Side-chain replacements in a minibinder against a bacterial GFA family protein

The target is a bacterial GFA family protein, or possibly one domain of it: MLKGSCLCGAVTYEFDGEIDHIVCCHCSICRKYSGTAFATGSRIERSKFRLLTGTESLKEYQSSPGVHRVSCANCTSPLFTRRDATPDTLILRLGSLDTKLSAKPAAHIFVGDKAEWFDICDGMPQYETAP

The starting binder is: SQEERERAARVQKYMDLERKVLSQMSPEELQEYKELFDKDPEAYVERMLKRLKKEDPNFSEADREEYKEAAKRYGKVLLMMMDDPHY

This is the structural model for those sequences.
């Protein structure tokens, strides 16, 4: 059981599964949404994800048709992305996890949009776009 | 270090070659390889090695063991991205 929360603690959640694949996305939307050089994400089953508190404190932004970025309305912490095209999955933003993970990132994607001030030095595979 | 950069370059080459081979598969064949990876990563690697050697004749025996380690570490993400690249 994995647990996570926003910065202010108003939103808390559980995920009853494993994080077994992690991607670093360098696209400009991900950079702006996360406020970082890249966003981390793992595609998870929505049916195993449960908001424990703070459903009323969520804010959604449709960044492109059918793609909804979800954050805490109070502290603005990024939490997850949901897509209308794949309604049974969420893309969890791993910075919100409180539970420790043993899994590691395994790819950098959209490196063609990488922030010029950030150097990737971890030896992981890089893709200019998605595969 | 220079050795780390050279290893990273070789790993990139292996995963780009694997991506190319995977992109040639039908959806049914791709699903079979995804299931094989989950069930038996060693068997996945051995089956993929045969296809990589066909795709790039310069893929050497010296590449074999390094590829095996890279594929086990990075292959799951590559397989997941082949049919839904969004994150």
């Amino acid at each position: 059981m994995l647990k996570g929360s926003c910065l202010c603690g108003a939103v808390t959640y559980e995920f009853d599964g494993e994080i077994d694949h992690i991607v670093c996305c360098h696209c400009s939307i991900c950079r702006k949404y996360s406020g970082t050089a890249f966003a981390t994400g793992s595609r998870i089953e929505r049916s195993k994800f449960r908001l424990l508190t703070g459903t009323e404190s969520l804010k959604e932004y449709q960044s492109s048709p059918g793609v909804h970025r979800v954050s805490c309305a109070n502290c603005t912490s990024p939490l997850f992305t949901r897509r209308d095209a794949t309604p049974d999955t969420l893309i969890l933003r791993l910075g919100s996890l409180d539970t420790k993970l043993s899994a590691k990132p395994a790819a950098h994607i959209f490196v063609g949009d990488k922030a010029e001030w950030f150097d990737i030095c971890d030896g992981m595979p890089q893709y200019e776009t998605a595969p | 270090s220079q050795e780390e950069r050279e290893r990273a370059a070789r790993v990139q080459k292996y995963m780009d070659l694997e991506r190319k081979v995977l992109s040639q598969m039908s959806p049914e064949e791709l699903q079979e390889y995804k299931e094989l990876f989950d069930k038996d990563p060693e068997a996945y690697v051995e089956r993929m090695l045969k296809r990589l050697k066909k795709e790039d004749p310069n893929f050497s025996e010296a590449d074999r063991e390094e590829y095996k380690e890279a594929a086990k570490r990075y292959g799951k993400v590559l397989l997941m991205m082949m049919d839904d690249p969004h994150y």

All structures and effects described here come from computation, and none from experiment.

1. Problem: Binder Phe59 sits in a loop and makes no lasting contact with the target. Is F59L favourable for binding? Solution: No, it is predicted to be very unfavourable, and the starting design stays. The mutant cannot be placed on the target with confidence. Contacts do not explain this, though the ring may support the binder's own fold.

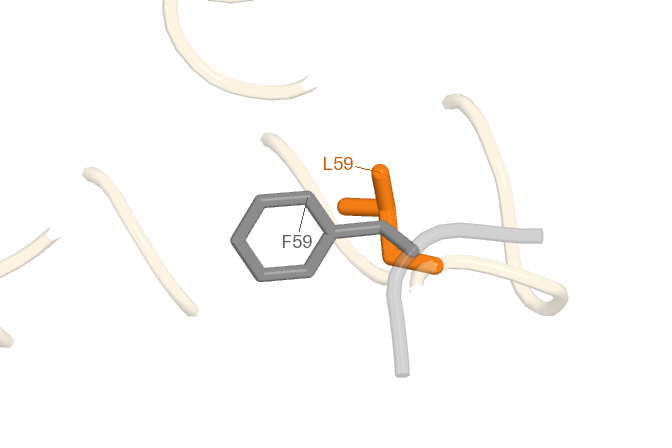
F59L, with no target residue near enough to draw; close-ups show old side chains in gray, new ones in orange and target residues in blue. These views use one predicted model apiece and draw its polar contacts as dashes; the description keeps to bonds found in a majority of the models.

2. Problem: Arg19, in the binder's first helix, lies against target Tyr127 and Pro131 and hydrogen-bonds to the backbone of Ala130. Does R19F leave binding unchanged? Solution: Yes, predicted binding is about the same, and the replacement is not kept. Phe19 retains only target Pro131, and binder Asp84 loses its salt bridge to target Arg83. Arginine's extra contacts seem dispensable.

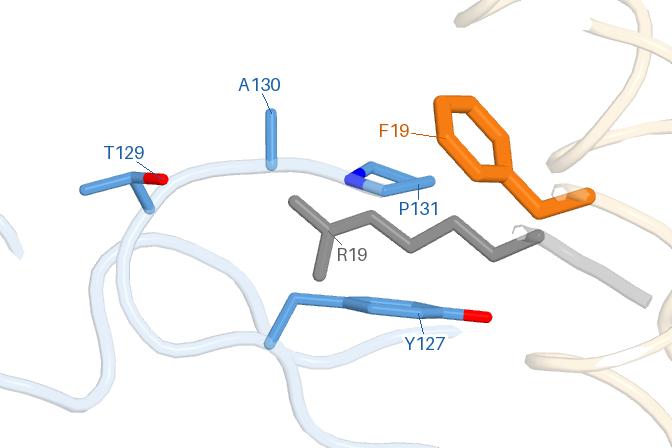
R19F beside target Tyr127, Ala130 and Pro131.

3. Problem: In the binder's fourth helix, Gly75 has no stable target contact, Val77 touches target His21, Val23 and Ala106, and Met80 touches His21. Would G75S, V77T and M80F together disrupt binding? Solution: No, they enhance predicted binding, and this becomes the best design so far. Ser75 stays clear of the target, and Thr77 keeps only target Ala106. Phe80 rests on target Asp20 and His21, with a backbone hydrogen bond to Arg43. Binder Lys76 now reaches target Asp20, and binder Met81 reaches target Val23 and Ala107. The helix may sit more snugly, but no single replacement can be credited.

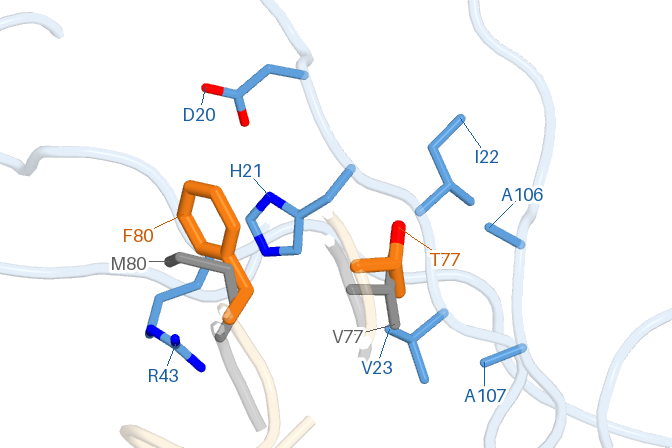
V77T and M80F near target Asp20, His21, Val23, Arg43 and Ala106.

4. Problem: Binder Gln12, in the first helix, rests on target Pro125 and Gln126 and hydrogen-bonds to the latter's backbone. Pro85, in the binder's tail, grazes target Ile109 and Ala130. What happens with Q12H and P85Y? Solution: Predicted binding falls sharply, so both are dropped. His12 keeps the hydrogen bond but leaves target Pro125, while Tyr85 meets target Phe110 and Ala130. The lost packing may matter, or the tail may need proline's rigidity.

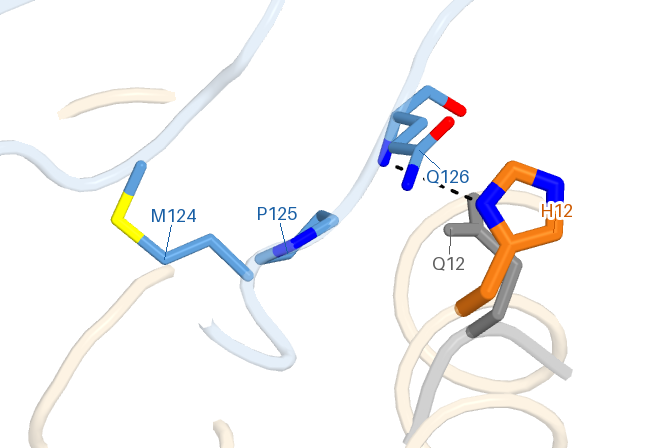
Q12H next to target Met124, Pro125 and Gln126.

5. Problem: On the binder's fourth helix, Tyr74 covers target Ala106, Met124 and Pro125, and Lys76 touches target Asp20. Does the Y74W, K76F mutant bind more poorly than the best design so far? Solution: Yes, far more poorly in the prediction, and it is discarded. The binder docks differently, with Trp74 on target Val23, Ala107, Ile109 and Pro131, and Phe76 on target Arg43, Arg83, Thr86 and Ile91. One or both new rings may fit the original arrangement badly.

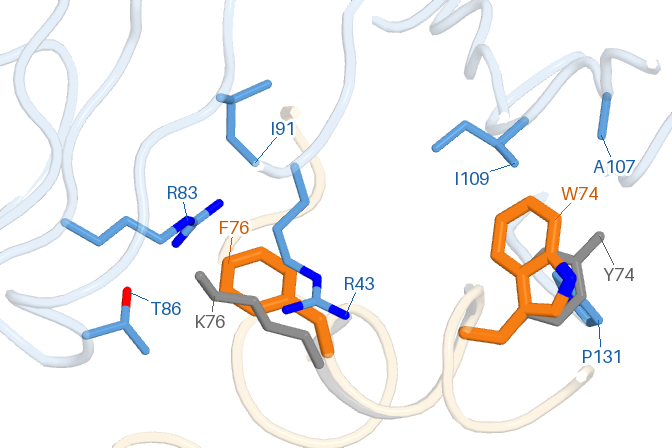
Y74W and K76F, with the old binder laid onto the new pose, near target Arg43, Arg83, Ile109 and Pro131.

6. Problem: Binder Thr77 touches target Ala106. Asp84, in the binder's tail, contacts target Arg43, including through a backbone hydrogen bond, and forms a salt bridge with Arg83. Are T77W and D84E favourable together? Solution: No, the predicted loss is large, and neither is kept. Trp77 spreads over target His21, Val23, Ala107, Ile109, Tyr127 and Pro131, and Glu84 pairs with both arginines. However, binder Phe80 loses target His21 and Arg43, and binder Met81 loses target Val23. The bulky indole may crowd out its neighbours.

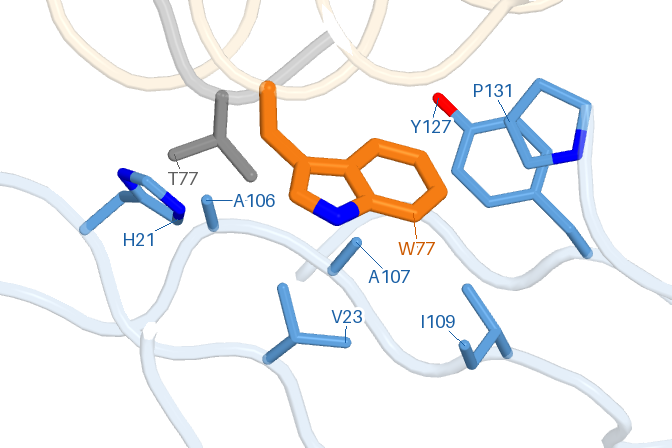
T77W among target His21, Val23, Ile109, Tyr127 and Pro131.

7. Problem: Binder Arg19 touches target Tyr127 and Pro131, while Met81, in the binder's fourth helix, touches those two plus Val23 and Ala107. Do R19H and M81L leave binding unchanged? Solution: No, predicted binding goes up, and the pair is carried forward. His19 holds only target Pro131. Leu81 trades target Ala107 for Ile109, and binder Tyr87 gains target Gly41 and Ile91. Branched leucine plausibly suits this nonpolar patch, although its share of the gain is unknown.

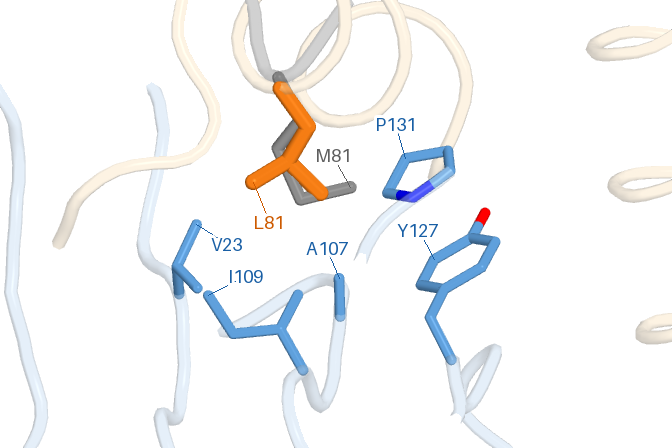
M81L with target Val23, Ala107, Ile109, Tyr127 and Pro131.

8. Problem: Binder Asp84 has a salt bridge to target Arg83 and a backbone hydrogen bond to Arg43. Would D84L disrupt binding? Solution: Yes, it is predicted to weaken binding and is set aside. Leu84 merely leans on target Arg43, and binder His86 and Tyr87 lose their hydrogen bonds to target Arg83 and Arg43, respectively. A negative charge probably helps hold the tail against these positive side chains.

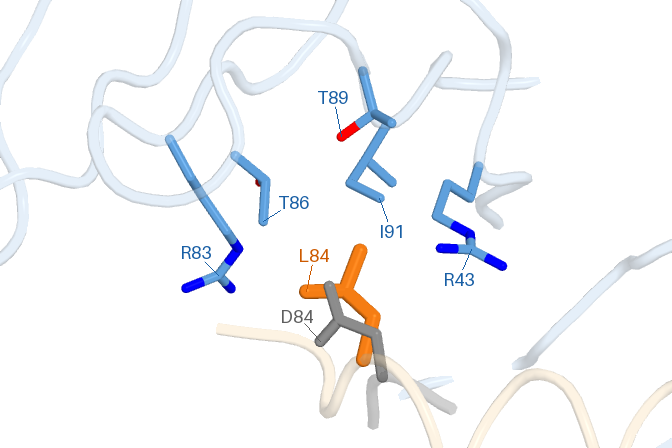
D84L near target Arg43, Arg83 and Ile91.

9. Problem: Arg73, in the binder's fourth helix, only brushes target Ala106. What happens when R73E reverses its charge? Solution: Predicted binding stays put, and Arg73 is retained. Glu73 brushes the same alanine, while binder Val11 slips off target Pro125. Charge seems to matter little at this edge of the interface.

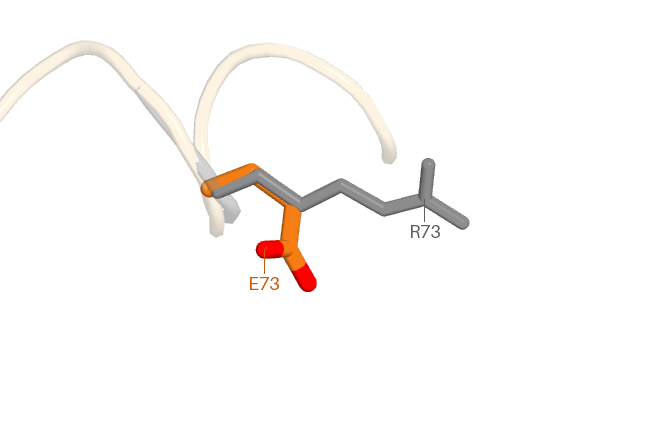
R73E, with no target residue close enough to be drawn.

10. Problem: Binder Leu81 nestles against target Val23, Ile109, Tyr127 and Pro131. Is it true that the L81H mutant binds more poorly than the best design so far? Solution: Yes, much more poorly by prediction, so leucine stays. His81 contacts target His21 and Arg43 instead, and binder Phe80 loses target His21. The polar ring appears ill suited to the greasy patch, which it abandons.

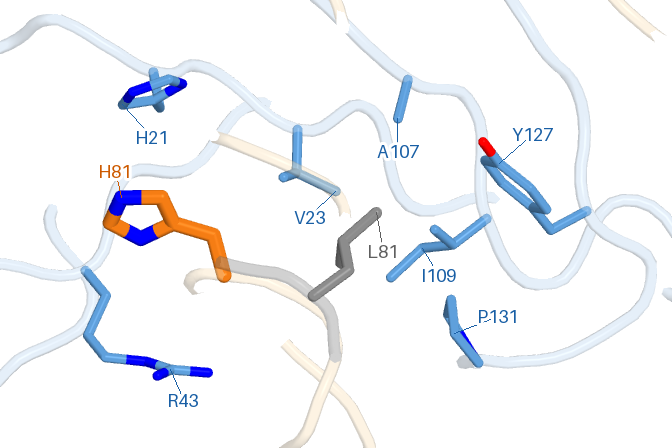
L81H with target His21, Val23, Arg43, Ile109 and Pro131.

11. Problem: Asp16, in the binder's first helix, grazes target Tyr127, and binder Leu81 covers the nonpolar patch around target Val23 and Ile109. Are D16P and L81D favourable? Solution: No, they are modelled as strongly unfavourable and are dropped. The binder shifts to another pose, where Pro16 skims target Ala106, Met124 and Pro125, and Asp81 skims target Arg43 and Arg83. Proline tends to break helices and burying a charge is costly, so either could be responsible.

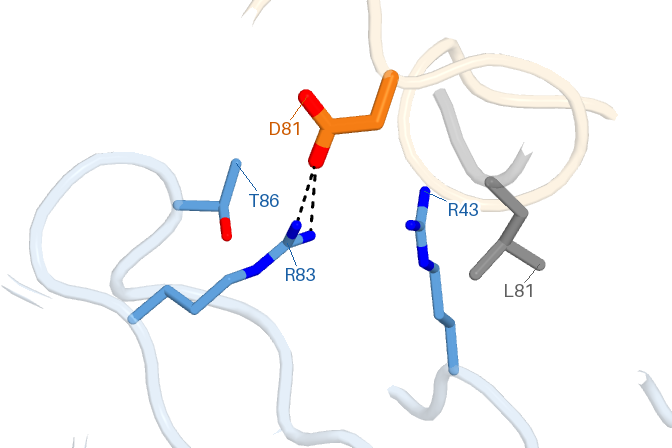
L81D, with the old binder laid onto the new pose, near target Arg43, Arg83 and Thr86.

12. Problem: Binder Phe80 contacts target His21 and Arg43, and binder Asp83 forms a salt bridge with that arginine. The binder's last residue, Tyr87, lies among target His21, Val23, Gly41, Ser42, Arg43, Ile91 and Ile109, hydrogen-bonding to His21, Arg43 and, through its backbone, Arg93. Do F80L, D83G and Y87E leave binding unchanged? Solution: No, predicted binding goes down, and none is kept. Leu80 still touches target His21, Gly83 has no lasting contact, and Glu87 makes only glancing ones. Vacating the tyrosine's pocket is a likely cause, though it is not tested alone.

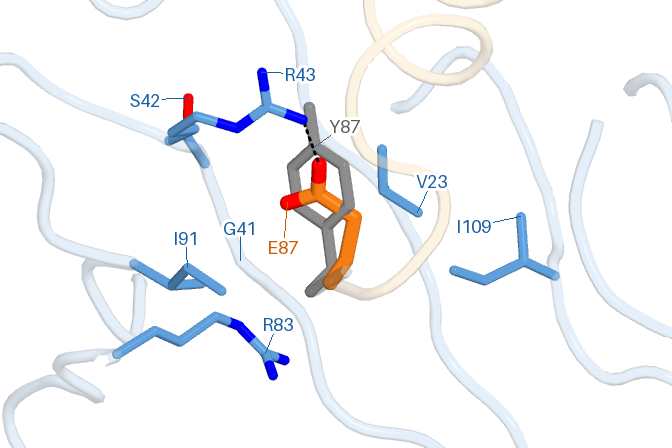
Y87E amid target Val23, Gly41, Ser42, Arg43, Ile91 and Ile109.

13. Problem: Binder Gln12 holds target Pro125 and Gln126, Met15 on the same helix rests on Pro125, and binder Arg73 brushes target Ala106. Would Q12W, M15L and R73F disrupt binding? Solution: Yes, severely in the model, and all are rejected. No reliable pose emerges, so there are no new contacts to interpret. Reshaping the fit around target Pro125 may be the trouble.

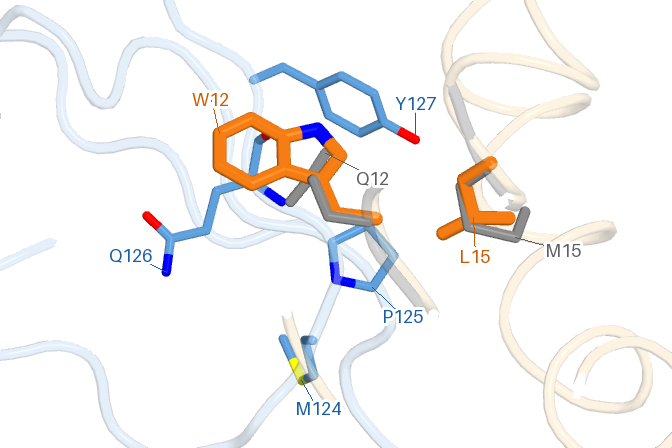
Q12W and M15L, with the mutant laid onto the earlier pose, beside target Met124, Pro125, Gln126 and Tyr127.

14. Problem: Binder His19 touches only target Pro131. What happens with H19A? Solution: Predicted binding increases, making this the best design so far. Ala19 still reaches the proline, and binder Met82 now does too. Binder Lys76 gains a salt bridge to target Asp20, although binder Leu81 leaves target Tyr127. A methyl group seems sufficient here, and alanine's liking for helices may help.

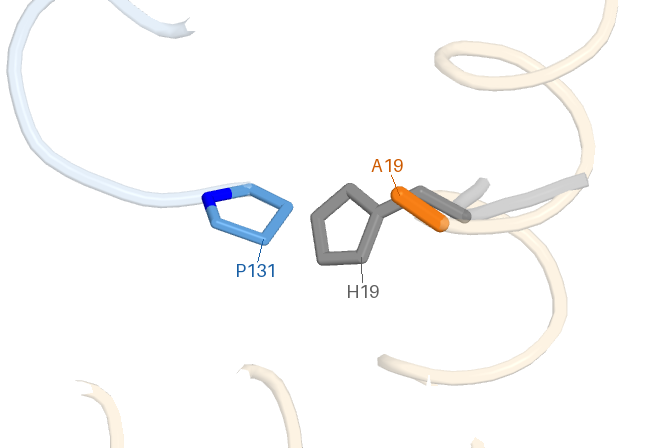
H19A beside target Pro131.

15. Problem: On the binder's fourth helix, Arg73 grazes target Ala106 and Leu78 rests on target Pro131. Does the R73D, L78Y mutant bind more poorly than the best design so far? Solution: Yes, the predicted drop is large, and it is discarded. Asp73 still grazes the alanine, and Tyr78 adds target Tyr127, but binder Ala19 and Pro85 lose target Pro131 and Ala130, respectively. Since glutamate is tolerated at 73, the larger ring at 78 is the likelier cause, though aspartate also suits helices less well.

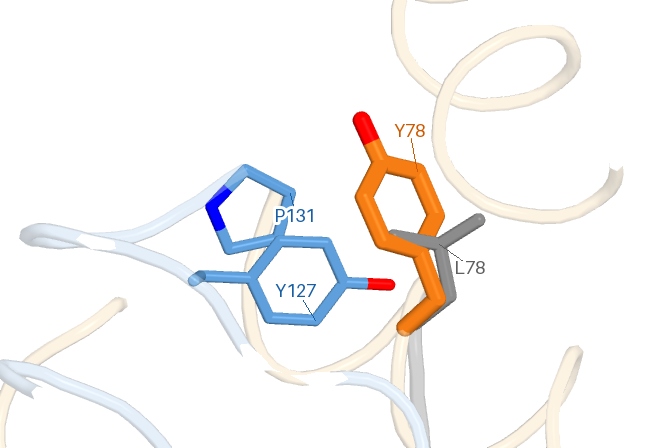
L78Y against target Tyr127 and Pro131.

16. Problem: Ala8, in the binder's first helix, touches target Gly123. Is A8E favourable? Solution: It is predicted to be neutral, and alanine stays. Glu8 makes the same contact, and its carboxylate probably faces solvent.

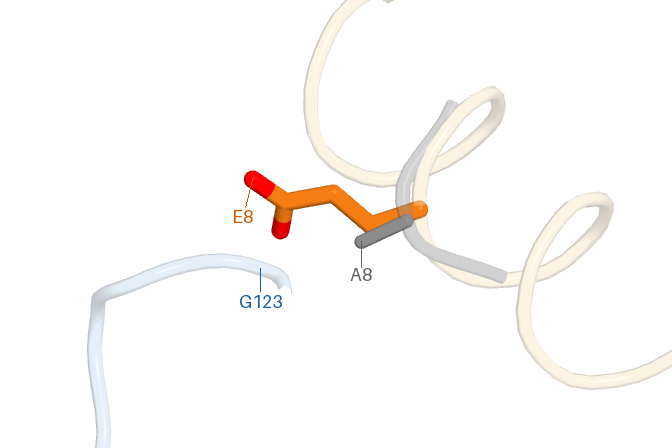
A8E next to target Gly123.

17. Problem: Binder Phe80 lies on target His21, and its backbone hydrogen-bonds to target Arg43. Does F80I leave binding unchanged? Solution: Yes, essentially unchanged in the prediction, and Phe80 remains. Ile80 keeps the histidine contact but loses the hydrogen bond, while binder His86 gains a backbone bond to the same arginine. An aromatic ring appears unnecessary here.

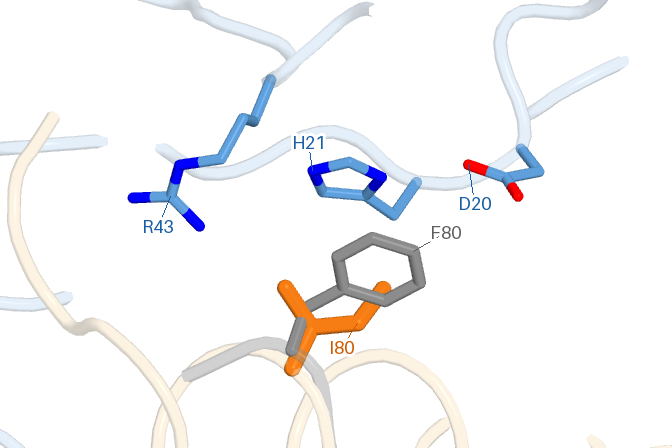
F80I near target Asp20, His21 and Arg43.

18. Problem: Binder Gln12 holds target Pro125 and Gln126, binder Phe80 contacts target His21 and Arg43, and binder Asp84 engages target Arg43 and Arg83. Would Q12F, F80S and D84E disrupt binding? Solution: Yes, predicted binding is much weaker, and none is kept. Phe12 spreads from target Gly123 to Gln126 but loses its hydrogen bond. Ser80 hydrogen-bonds to target His21 and Arg43, and Glu84 keeps the salt bridge but not the backbone bond. Binder His86 and Tyr87 lose hydrogen bonds to target Arg83 and His21, respectively. The tail may be loosened, but the causes cannot be separated.

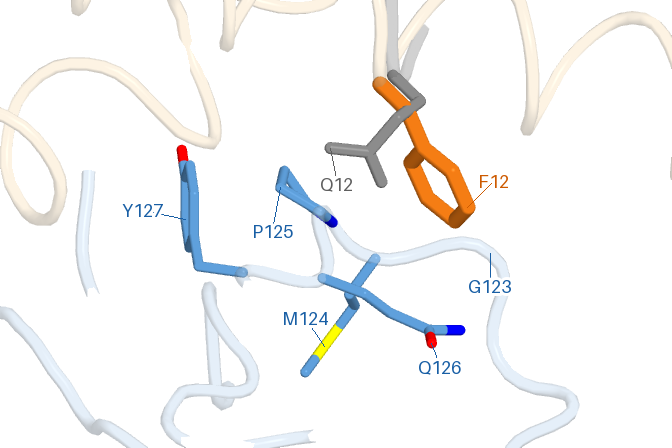
Q12F along target Gly123, Met124, Pro125, Gln126 and Tyr127.

The best design overall is mutant 14, which differs from the start by R19A, G75S, V77T, M80F and M81L. It has a confidently modelled interface and is predicted to bind far better than the starting binder. Its sequence is: SQEERERAARVQKYMDLEAKVLSQMSPEELQEYKELFDKDPEAYVERMLKRLKKEDPNFSEADREEYKEAAKRYSKTLLFLMDDPHY

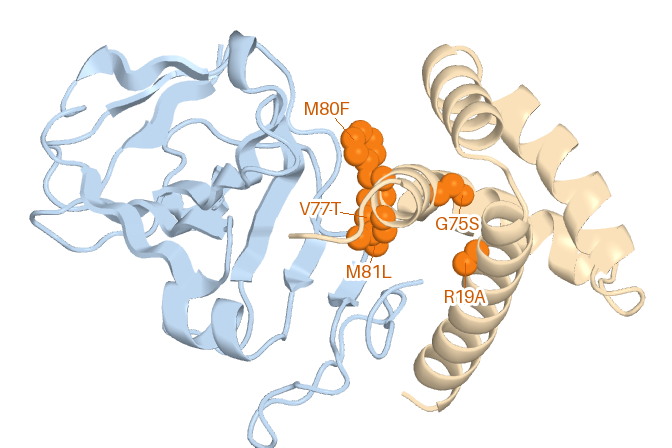
The final complex, with the target pale blue, the binder pale orange and side chains that differ from the start as orange spheres.

What does this target want? The predictions favor a nonpolar side chain such as leucine at binder position 81, covering target Val23, Ile109 and Pro131, and phenylalanine or isoleucine at 80, over target His21. In the binder's tail they favor Asp84 and His86 facing target Arg83, and Tyr87 in the pocket beside target Arg43. Binder Gln12, Met15 and Tyr74 gather around target Pro125, and binder Lys76 pairs with target Asp20, although these four, like Tyr87, are only ever replaced in combination. Alanine is enough at binder position 19, while 8 and 73 tolerate glutamate.

The predictions argue against polar residues at binder position 81, losing the charge at 84, and trimming Phe59 despite its lack of target contacts. Every mutant with a new, larger ring at binder position 12, 74, 77 or 78 also fares much worse, albeit alongside other replacements, and even when that ring touches more of the target.